Minibinder mutations against a Sulfurimonas beta-lactamase

The target was a beta-lactamase from Sulfurimonas: MKKLMTILLLLTSILYASSDAAMDAINAGNYKKAFSILDTKAKHGNINATYNLSLMYYNGYGVDQNISKAAQLLEVAAKAGHKKAVQNVGRIYMQAMDFDKAALWLEQNAKEGDIGAYYLLSEIYVEQEKFKKAKQWAKKAIEAGSQEASILWKEYNLQNY

The starting design was a 65-residue minibinder: RRRRRRRRRRMRLKFLLRAAKYWLKEADENAGDDDDGVISLYGPQAVQQMKQLAKLLEKLLAEEE

Computed backbone of the complex, before any changes:
Amino acid sequence: MKKLMTILLLLTSILYASSDAAMDAINAGNYKKAFSILDTKAKHGNINATYNLSLMYYNGYGVDQNISKAAQLLEVAAKAGHKKAVQNVGRIYMQAMDFDKAALWLEQNAKEGDIGAYYLLSEIYVEQEKFKKAKQWAKKAIEAGSQEASILWKEYNLQNY
Amino acid sequence: RRRRRRRRRRMRLKFLLRAAKYWLKEADENAGDDDDGVISLYGPQAVQQMKQLAKLLEKLLAEEE
């Protein structure tokens, strides 16, 4: 009994210290160590570690840069309710050129009041040649004061759709 | 065919440039919001890489015109 409780206390100490160890490793520039710690925690369902692991892939810290993998990990965290992941996953899917996934998440962001998502949706729908949808989102962005959407509106003559 | 392909390439380059500039705008708006300061979507290396990409895209667009 007492040996098992001592082992559990040591294990909890090690796990508690390792929650800071990834940040310490990043601050020291030891990105491979940070990646290993975050990858292990993410495999055990730690949502904050999943978010931070996505940033390792996004930046190429301790692993070769992979924007698509970063987006996939962000999506896992976003579905679990991680707030920064919800805010950013659509933007990262856009960078990954997955416009269907980008639109899906950006439309949710727009519904929740993210004004930047209005402009980004108009861009995605222009790129997909879905000009009626692009017009609808560009109009919302212009009404919210977007100069970028005003430029897009003129560039593509969106009033004609 | 050559005219349509050139127009589509120019449209794609313009899209990428607008997206890069908008990303940089959001990076400026979120400067200092990551008080953890460890890793960020808008870290100094990411900002520098995006600025370099925007410059390259401007150069490629000038060559298309």
């Amino acid at each position: 009994m007492k040996k098992l409780m001592t082992i559990l206390l040591l294990l909890t100490s090690i796990l508690y210290a390792s929650s800071d160890a990834a940040m310490d490793a990043i601050n020291a520039g030891n990105y491979k160590k940070a990646f290993s710690i975050l990858d292990t925690k993410a495999k055990h369902g730690n949502i904050n570690a999943t978010y931070n692991l996505s940033l390792m892939y996004y930046n190429g810290y301790g692993v070769d840069q992979n924007i698509s993998k970063a987006a996939q990990l962000l999506e896992v965290a976003a579905k679990a309710g991680h707030k920064k992941a919800v805010q950013n996953v659509g933007r990262i899917y856009m960078q990954a050129m997955d416009f269907d996934k980008a639109a899906l998440w950006l439309e949710q962001n727009a519904k929740e009041g993210d004004i930047g998502a209005y402009y980004l949706l108009s861009e995605i729908y222009v790129e997909q040649e879905k000009f009626k949808k692009a017009k609808q989102w560009a109009k919302k962005a212009i009404e919210a004061g977007s100069q970028e959407a005003s430029i897009l509106w003129k560039e593509y003559n969106l009033q004609n759709y | 065919r050559r005219r349509r392909r050139r127009r589509r390439r120019r449209m794609r380059l313009k899209f990428l440039l607008r997206a890069a500039k908008y990303w940089l705008k959001e990076a400026d708006e979120n400067a200092g919001d990551d008080d953890d300061g460890v890793i960020s979507l808008y870290g100094p290396q990411a900002v520098q890489q995006m600025k370099q990409l925007a410059k390259l895209l401007e150069k490629l667009l000038a060559e298309e015109e």

Every structure and effect on binding described here came from computation, not experiment.

Round 1 tried W23S+V38N+Q49T, and predicted affinity was lower. Binder Trp23 had hydrogen-bonded to target Tyr58, whereas serine only grazed target Gln95. In the binder's loop, Val38 had rested against target Met23 and Ile26; asparagine instead hydrogen-bonded to target Asn48 and Asn52. Those polar bonds may not have repaid the lost hydrophobic contact.

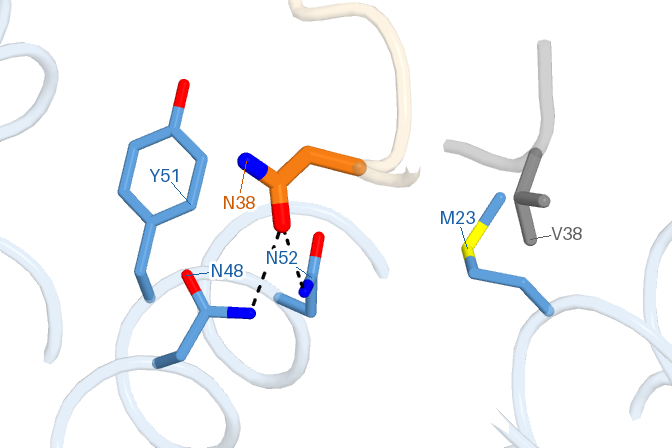
V38N with target Met23, Asn48, Tyr51 and Asn52, the old binder laid onto the new pose (old side chain gray, new orange, target blue). These views use one predicted model apiece and draw its polar contacts as dashes; the text goes by what most predictions agree on, which may be fewer bonds.

Round 2, R12Q+D34S, was less likely to bind than the starting design, by the model. Arg12 in the binder's first helix had formed a salt bridge with target Glu127 and lain against Met97, while binder Asp34 had paired with target Lys84. Neither neutral replacement kept a steady contact.

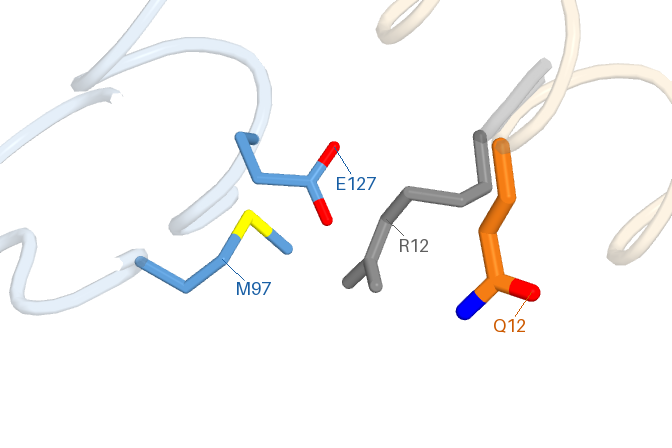
R12Q with target Met97 and Glu127.

Round 3 introduced Y22F+A46I, which raised predicted affinity and became the incumbent. Binder Phe22 kept the tyrosine's contacts with target Tyr119, Leu120 and Glu148 and added Gly116, so the hydroxyl seemed dispensable. In the binder's second helix, Ala46 had hardly reached target Asn59, whereas isoleucine sat against both it and Tyr58. Either mutation could have helped by burying more nonpolar surface.

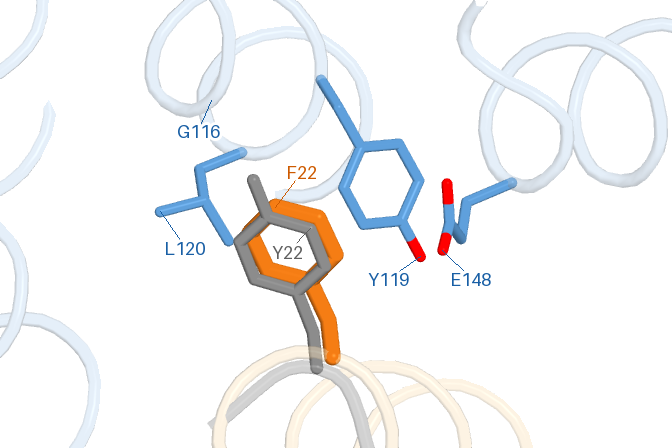
Y22F with target Gly116, Tyr119, Leu120 and Glu148.

In round 4, K14Y+E26Q left the binder far less likely to bind, by the model. Binder Lys14 and Glu26 had formed salt bridges with target Glu155 and Arg91, respectively. Both charges were removed, a plausible cause, but no reliable pose emerged to confirm it.

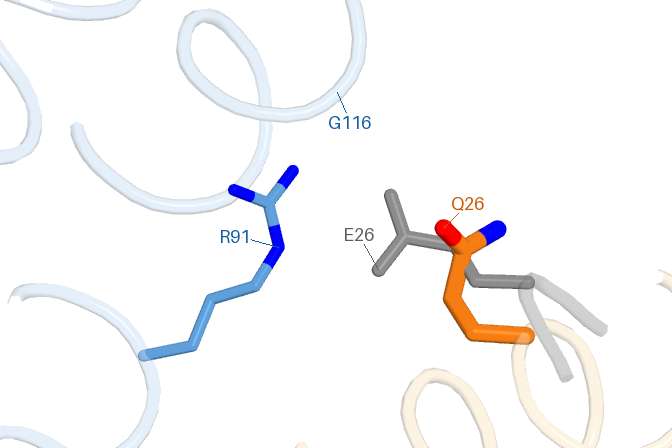
E26Q with target Arg91 and Gly116.

With R18E+I46T in round 5, predicted affinity was far lower. The model could not place this variant with confidence. Binder Arg18 had paired with target Glu123, which glutamate would be expected to repel, and threonine offered target Tyr58 less hydrophobic surface than binder Ile46 had.

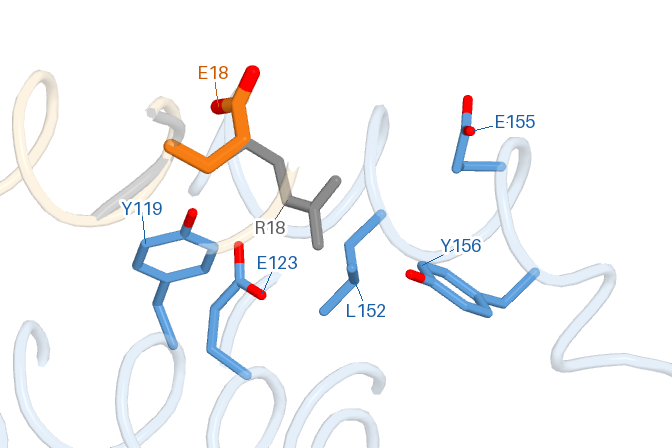
R18E with target Tyr119, Glu123, Leu152, Glu155 and Tyr156, the variant laid onto the earlier design's pose.

Round 6 tested N30R+I39L, which was more likely to bind, by the model, and took over as incumbent. Binder Ile39 had touched target Ile26 and Tyr61; leucine settled among Met23, Ile26, Asn52, Leu55 and Met56, apparently fitting this mostly hydrophobic patch better. Binder Arg30 hydrogen-bonded to target Asn88 where asparagine had made no lasting contact, though it came close to the like charge of target Arg91.

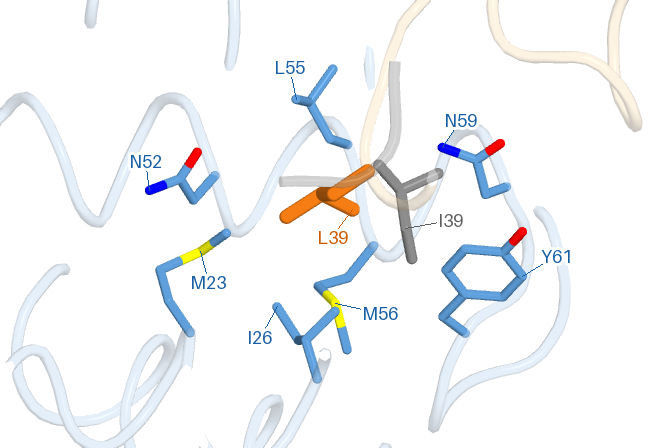
I39L with target Met23, Ile26, Asn52, Leu55, Met56, Asn59 and Tyr61.

Round 7 brought E26F+L39Q, and predicted affinity fell sharply. Phenylalanine could not replace binder Glu26's salt bridge with target Arg91, and glutamine was probably too polar for the patch that binder Leu39 had filled. The pose was too uncertain to show new contacts.

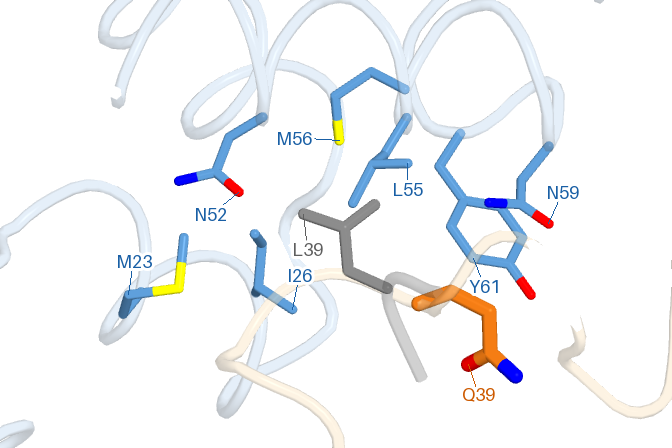
L39Q with target Met23, Ile26, Asn52, Leu55, Met56, Asn59 and Tyr61.

The round 8 variant, F15K+R18K+Q45A, was much less likely to bind, by the model. Binder Phe15 had nestled against target Met94, Phe99, Glu123 and Glu127, and lysine was presumably a poor substitute for its ring. Binder position 18 stayed positive, but alanine could not make binder Gln45's hydrogen bond to target Tyr61. No dependable pose was found.

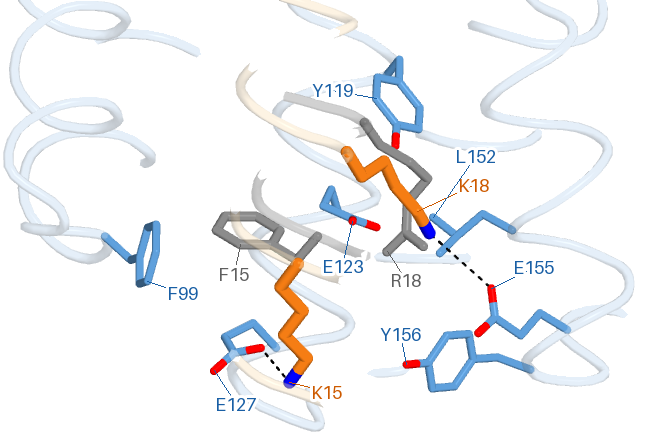
R18K and F15K with target Phe99, Tyr119, Glu123, Glu127, Leu152, Glu155 and Tyr156.

R18E+V38A, in round 9, gave far lower predicted affinity. Binder Val38, which had leaned on target Tyr61, was shortened, and the charge facing target Glu123 was reversed. As in round 5, the pose was unresolved, making the shared R18E the likelier cause, although it was never tested alone.

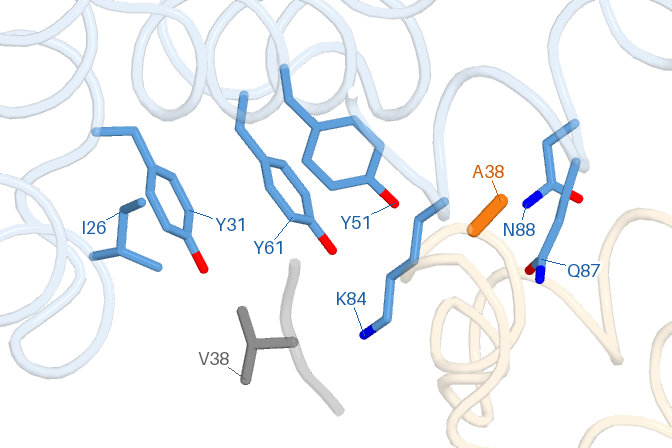
V38A with target Ile26, Tyr31, Tyr51, Tyr61, Lys84, Gln87 and Asn88, the variant laid onto the earlier design's pose.

For R12N+L39E in round 10, predicted affinity was far below the incumbent's. Binder Asn12 only brushed target Glu127, losing the arginine's salt bridge. Binder Glu39 left the leucine's patch to pair with target Lys84, while binder Val38 moved onto target Ile26, Asn52 and Leu55. The loop seemed to rearrange rather than bury a charge.

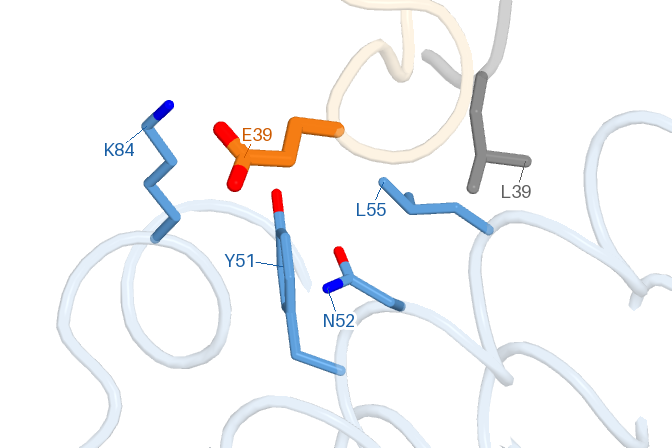
L39E with target Tyr51, Asn52, Leu55 and Lys84, the old binder laid onto the new pose.

Round 11 made F15P+D33N, and the result was less likely to bind, by the model. Proline gave up binder Phe15's contacts with target Met94 and Phe99 and may have distorted the helix, since binder Lys14 also lost its salt bridge to target Glu155. Binder Asp33 had only skimmed target Lys84, so its replacement probably mattered less.

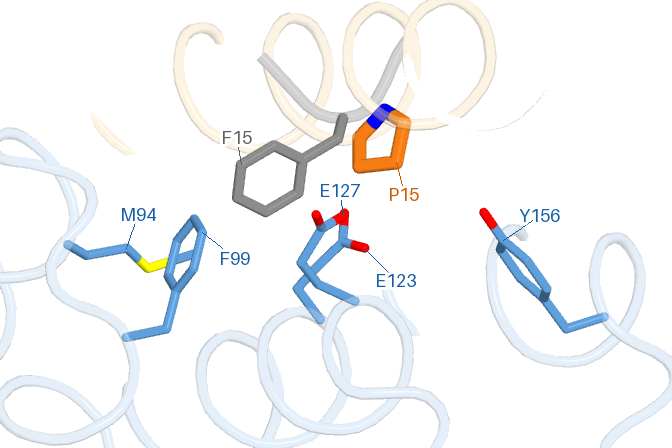
F15P with target Met94, Phe99, Glu123, Glu127 and Tyr156.

In round 12, L41Q+I46F lowered predicted affinity greatly. Binder Leu41 had lain among target Leu55, Tyr58, Asn88 and Ile92; glutamine added a hydrogen bond to Asn88 but lost Leu55. Binder Phe46 kept target Tyr58 but not Asn59, and the backbone hydrogen bond between binder Ser40 and Asn59 disappeared. A polar group in the pocket and a bulky ring nearby may have unseated the loop.

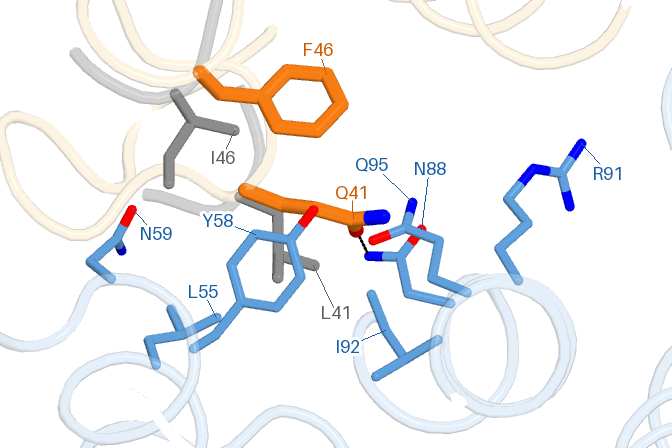
L41Q and I46F with target Leu55, Tyr58, Asn59, Asn88, Arg91, Ile92 and Gln95.

Round 13 changed the same positions with L41N+I46Q, and predicted affinity was lower. Binder Asn41 made only glancing contacts and no longer reached target Ile92, while binder Gln46 still lay against target Tyr58 and Asn59. The poorly filled pocket at binder position 41 was the more visible loss.

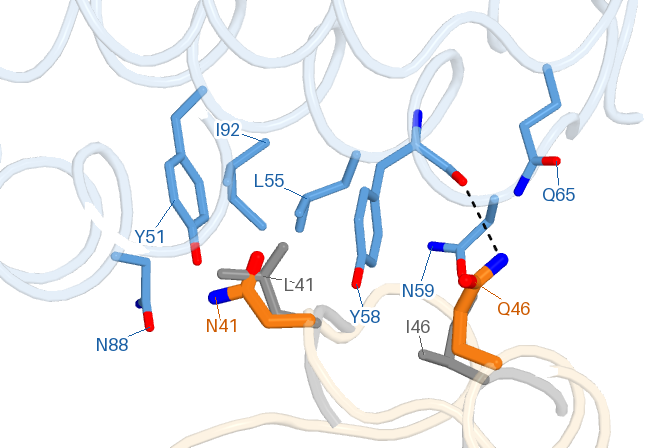
L41N and I46Q with target Tyr51, Leu55, Tyr58, Asn59, Gln65, Asn88 and Ile92.

Round 14, R12M+W23Y, left predicted affinity about unchanged, and the incumbent stayed. Binder Met12 lost the salt bridge to target Glu127 but kept contact with Met97, which glutamine and asparagine had not. Reach may therefore have mattered here as well as charge. Binder Tyr23, like the incumbent's tryptophan, scarcely met target Tyr58 and Gln95.

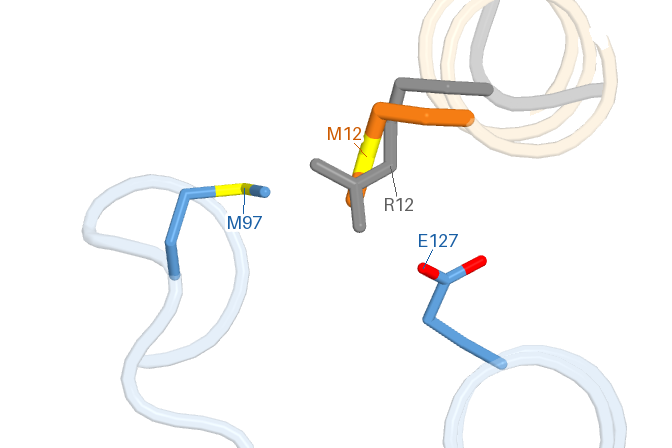
R12M with target Met97 and Glu127.

With R18F+L39F, round 15 produced a binder far less likely to bind, by the model. Binder Phe18 touched target Glu123 but could not form a salt bridge. Binder Phe39 kept the leucine's partners and added target Leu38, yet the pose shifted and binder Gln45 lost its hydrogen bond to target Tyr61. The ring may have been too large for the patch.

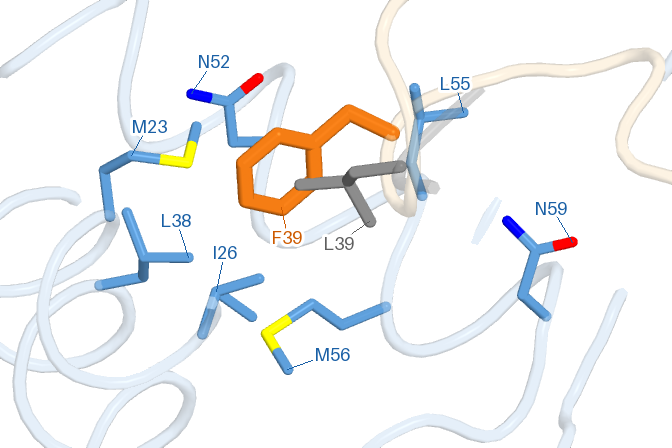
L39F with target Met23, Ile26, Leu38, Asn52, Leu55, Met56 and Asn59.

K14R+R18H, in round 16, was about as likely to bind as the incumbent, by the model, and was not kept. Binder Arg14 lost the lysine's salt bridge to target Glu155, but binder His18 hydrogen-bonded to both target Glu123 and Glu155. Hydrogen bonds apparently could stand in for charge pairs on this acidic surface.

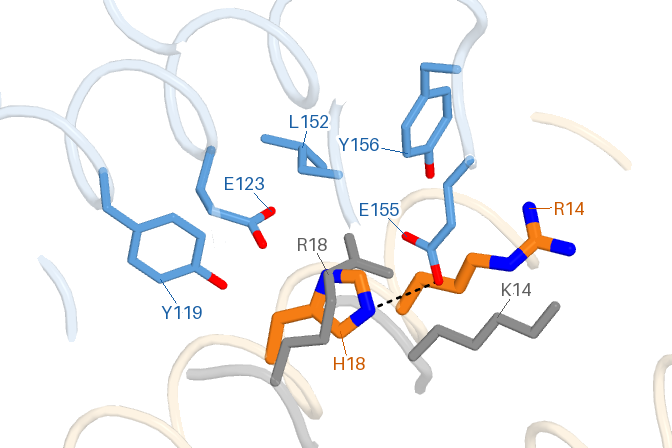
R18H and K14R with target Tyr119, Glu123, Leu152, Glu155 and Tyr156.

Round 17 combined A19V+L41I+G43S; predicted affinity was higher, and this became the incumbent. Binder Val19 pressed against target Met94 and Glu123, where alanine had only just reached Met94. Binder Ser43 hydrogen-bonded to target Asn59, which glycine had not, and binder Ile41 kept target Tyr58, Asn88 and Ile92 while losing Leu55. Together these apparently outweighed lost hydrogen bonds to target Asn88 and Tyr61.

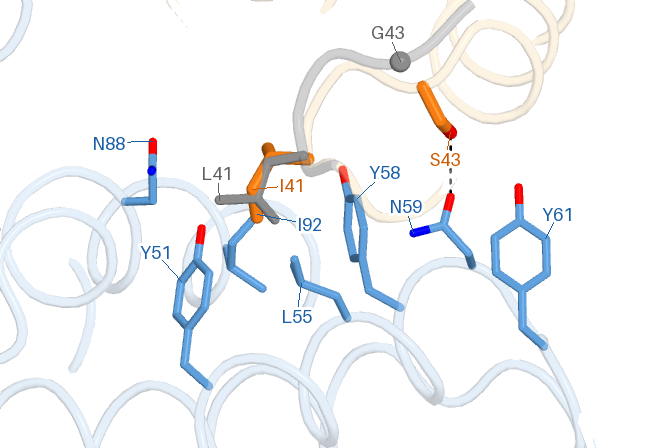
L41I and G43S with target Tyr51, Leu55, Tyr58, Asn59, Tyr61, Asn88 and Ile92.

Round 18 tried W23L+M50L, which made no clear difference to predicted affinity and was set aside. Binder Leu23 made firmer contact with target Gln95 than tryptophan had, while binder Leu50 lost the methionine's contact with that same residue. The effects may have cancelled.

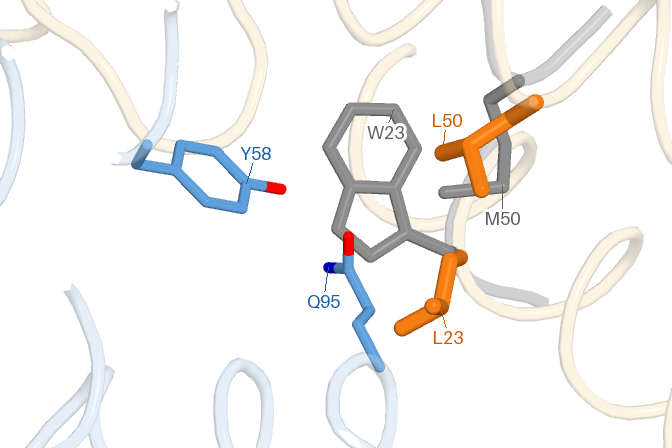
W23L and M50L with target Tyr58 and Gln95.

In round 19, R18L+E26Q was less likely to bind, by the model. Binder Leu18 still touched target Glu123 but lacked the arginine's salt bridges to it and Glu155. Binder Gln26 held target Arg91 by a hydrogen bond in place of a salt bridge. Weaker charge pairing was the probable cost.

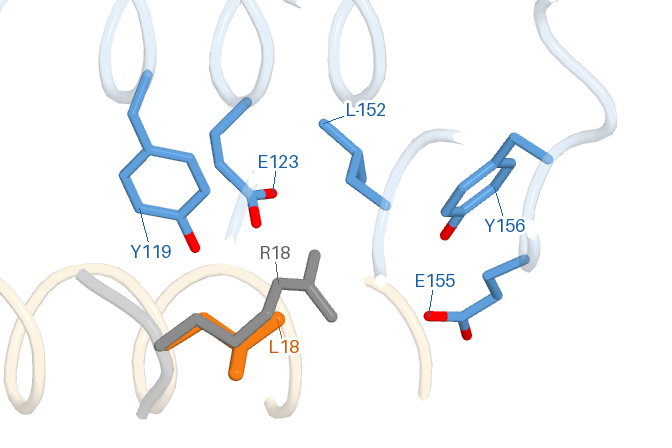
R18L with target Tyr119, Glu123, Leu152, Glu155 and Tyr156.

The best design was the round 17 incumbent, carrying A19V+Y22F+N30R+I39L+L41I+G43S+A46I, with a confidently modelled interface and far higher predicted affinity than the start: RRRRRRRRRRMRLKFLLRVAKFWLKEADERAGDDDDGVLSIYSPQIVQQMKQLAKLLEKLLAEEE

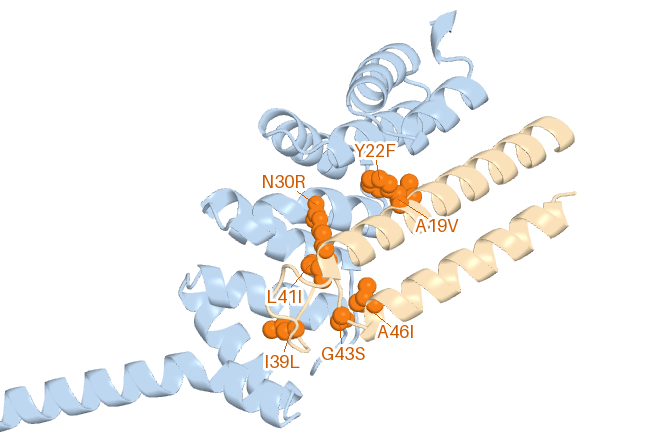
The final complex, with the target pale blue, the binder pale orange and side chains that differ from the start as orange spheres.

Since mutations always came in groups, preferences at single positions remained inferences. Along the binder's first helix, the predictions favored hydrophobic side chains, with Phe15 and Val19 by target Met94 and Phe22 by target Tyr119 and Leu120. They also favored complementary charges: binder Arg18 and Lys14 facing target Glu123 and Glu155, and binder Glu26 facing target Arg91. Histidine appeared tolerable at binder position 18, as did methionine in place of Arg12.

In the binder's loop and second helix, the predictions favored medium-sized aliphatic residues: Leu39 against target Met23, Ile26, Leu55 and Met56, Ile41 against target Tyr58 and Ile92, and Ile46 against target Tyr58, with binder Ser40 and Ser43 hydrogen-bonding to target Asn59. They disfavored polar residues at binder positions 39, 41 and 46, aromatic rings at 39 and 46, replacing Phe15, removing the charge at 26, and acidic or hydrophobic residues at 18.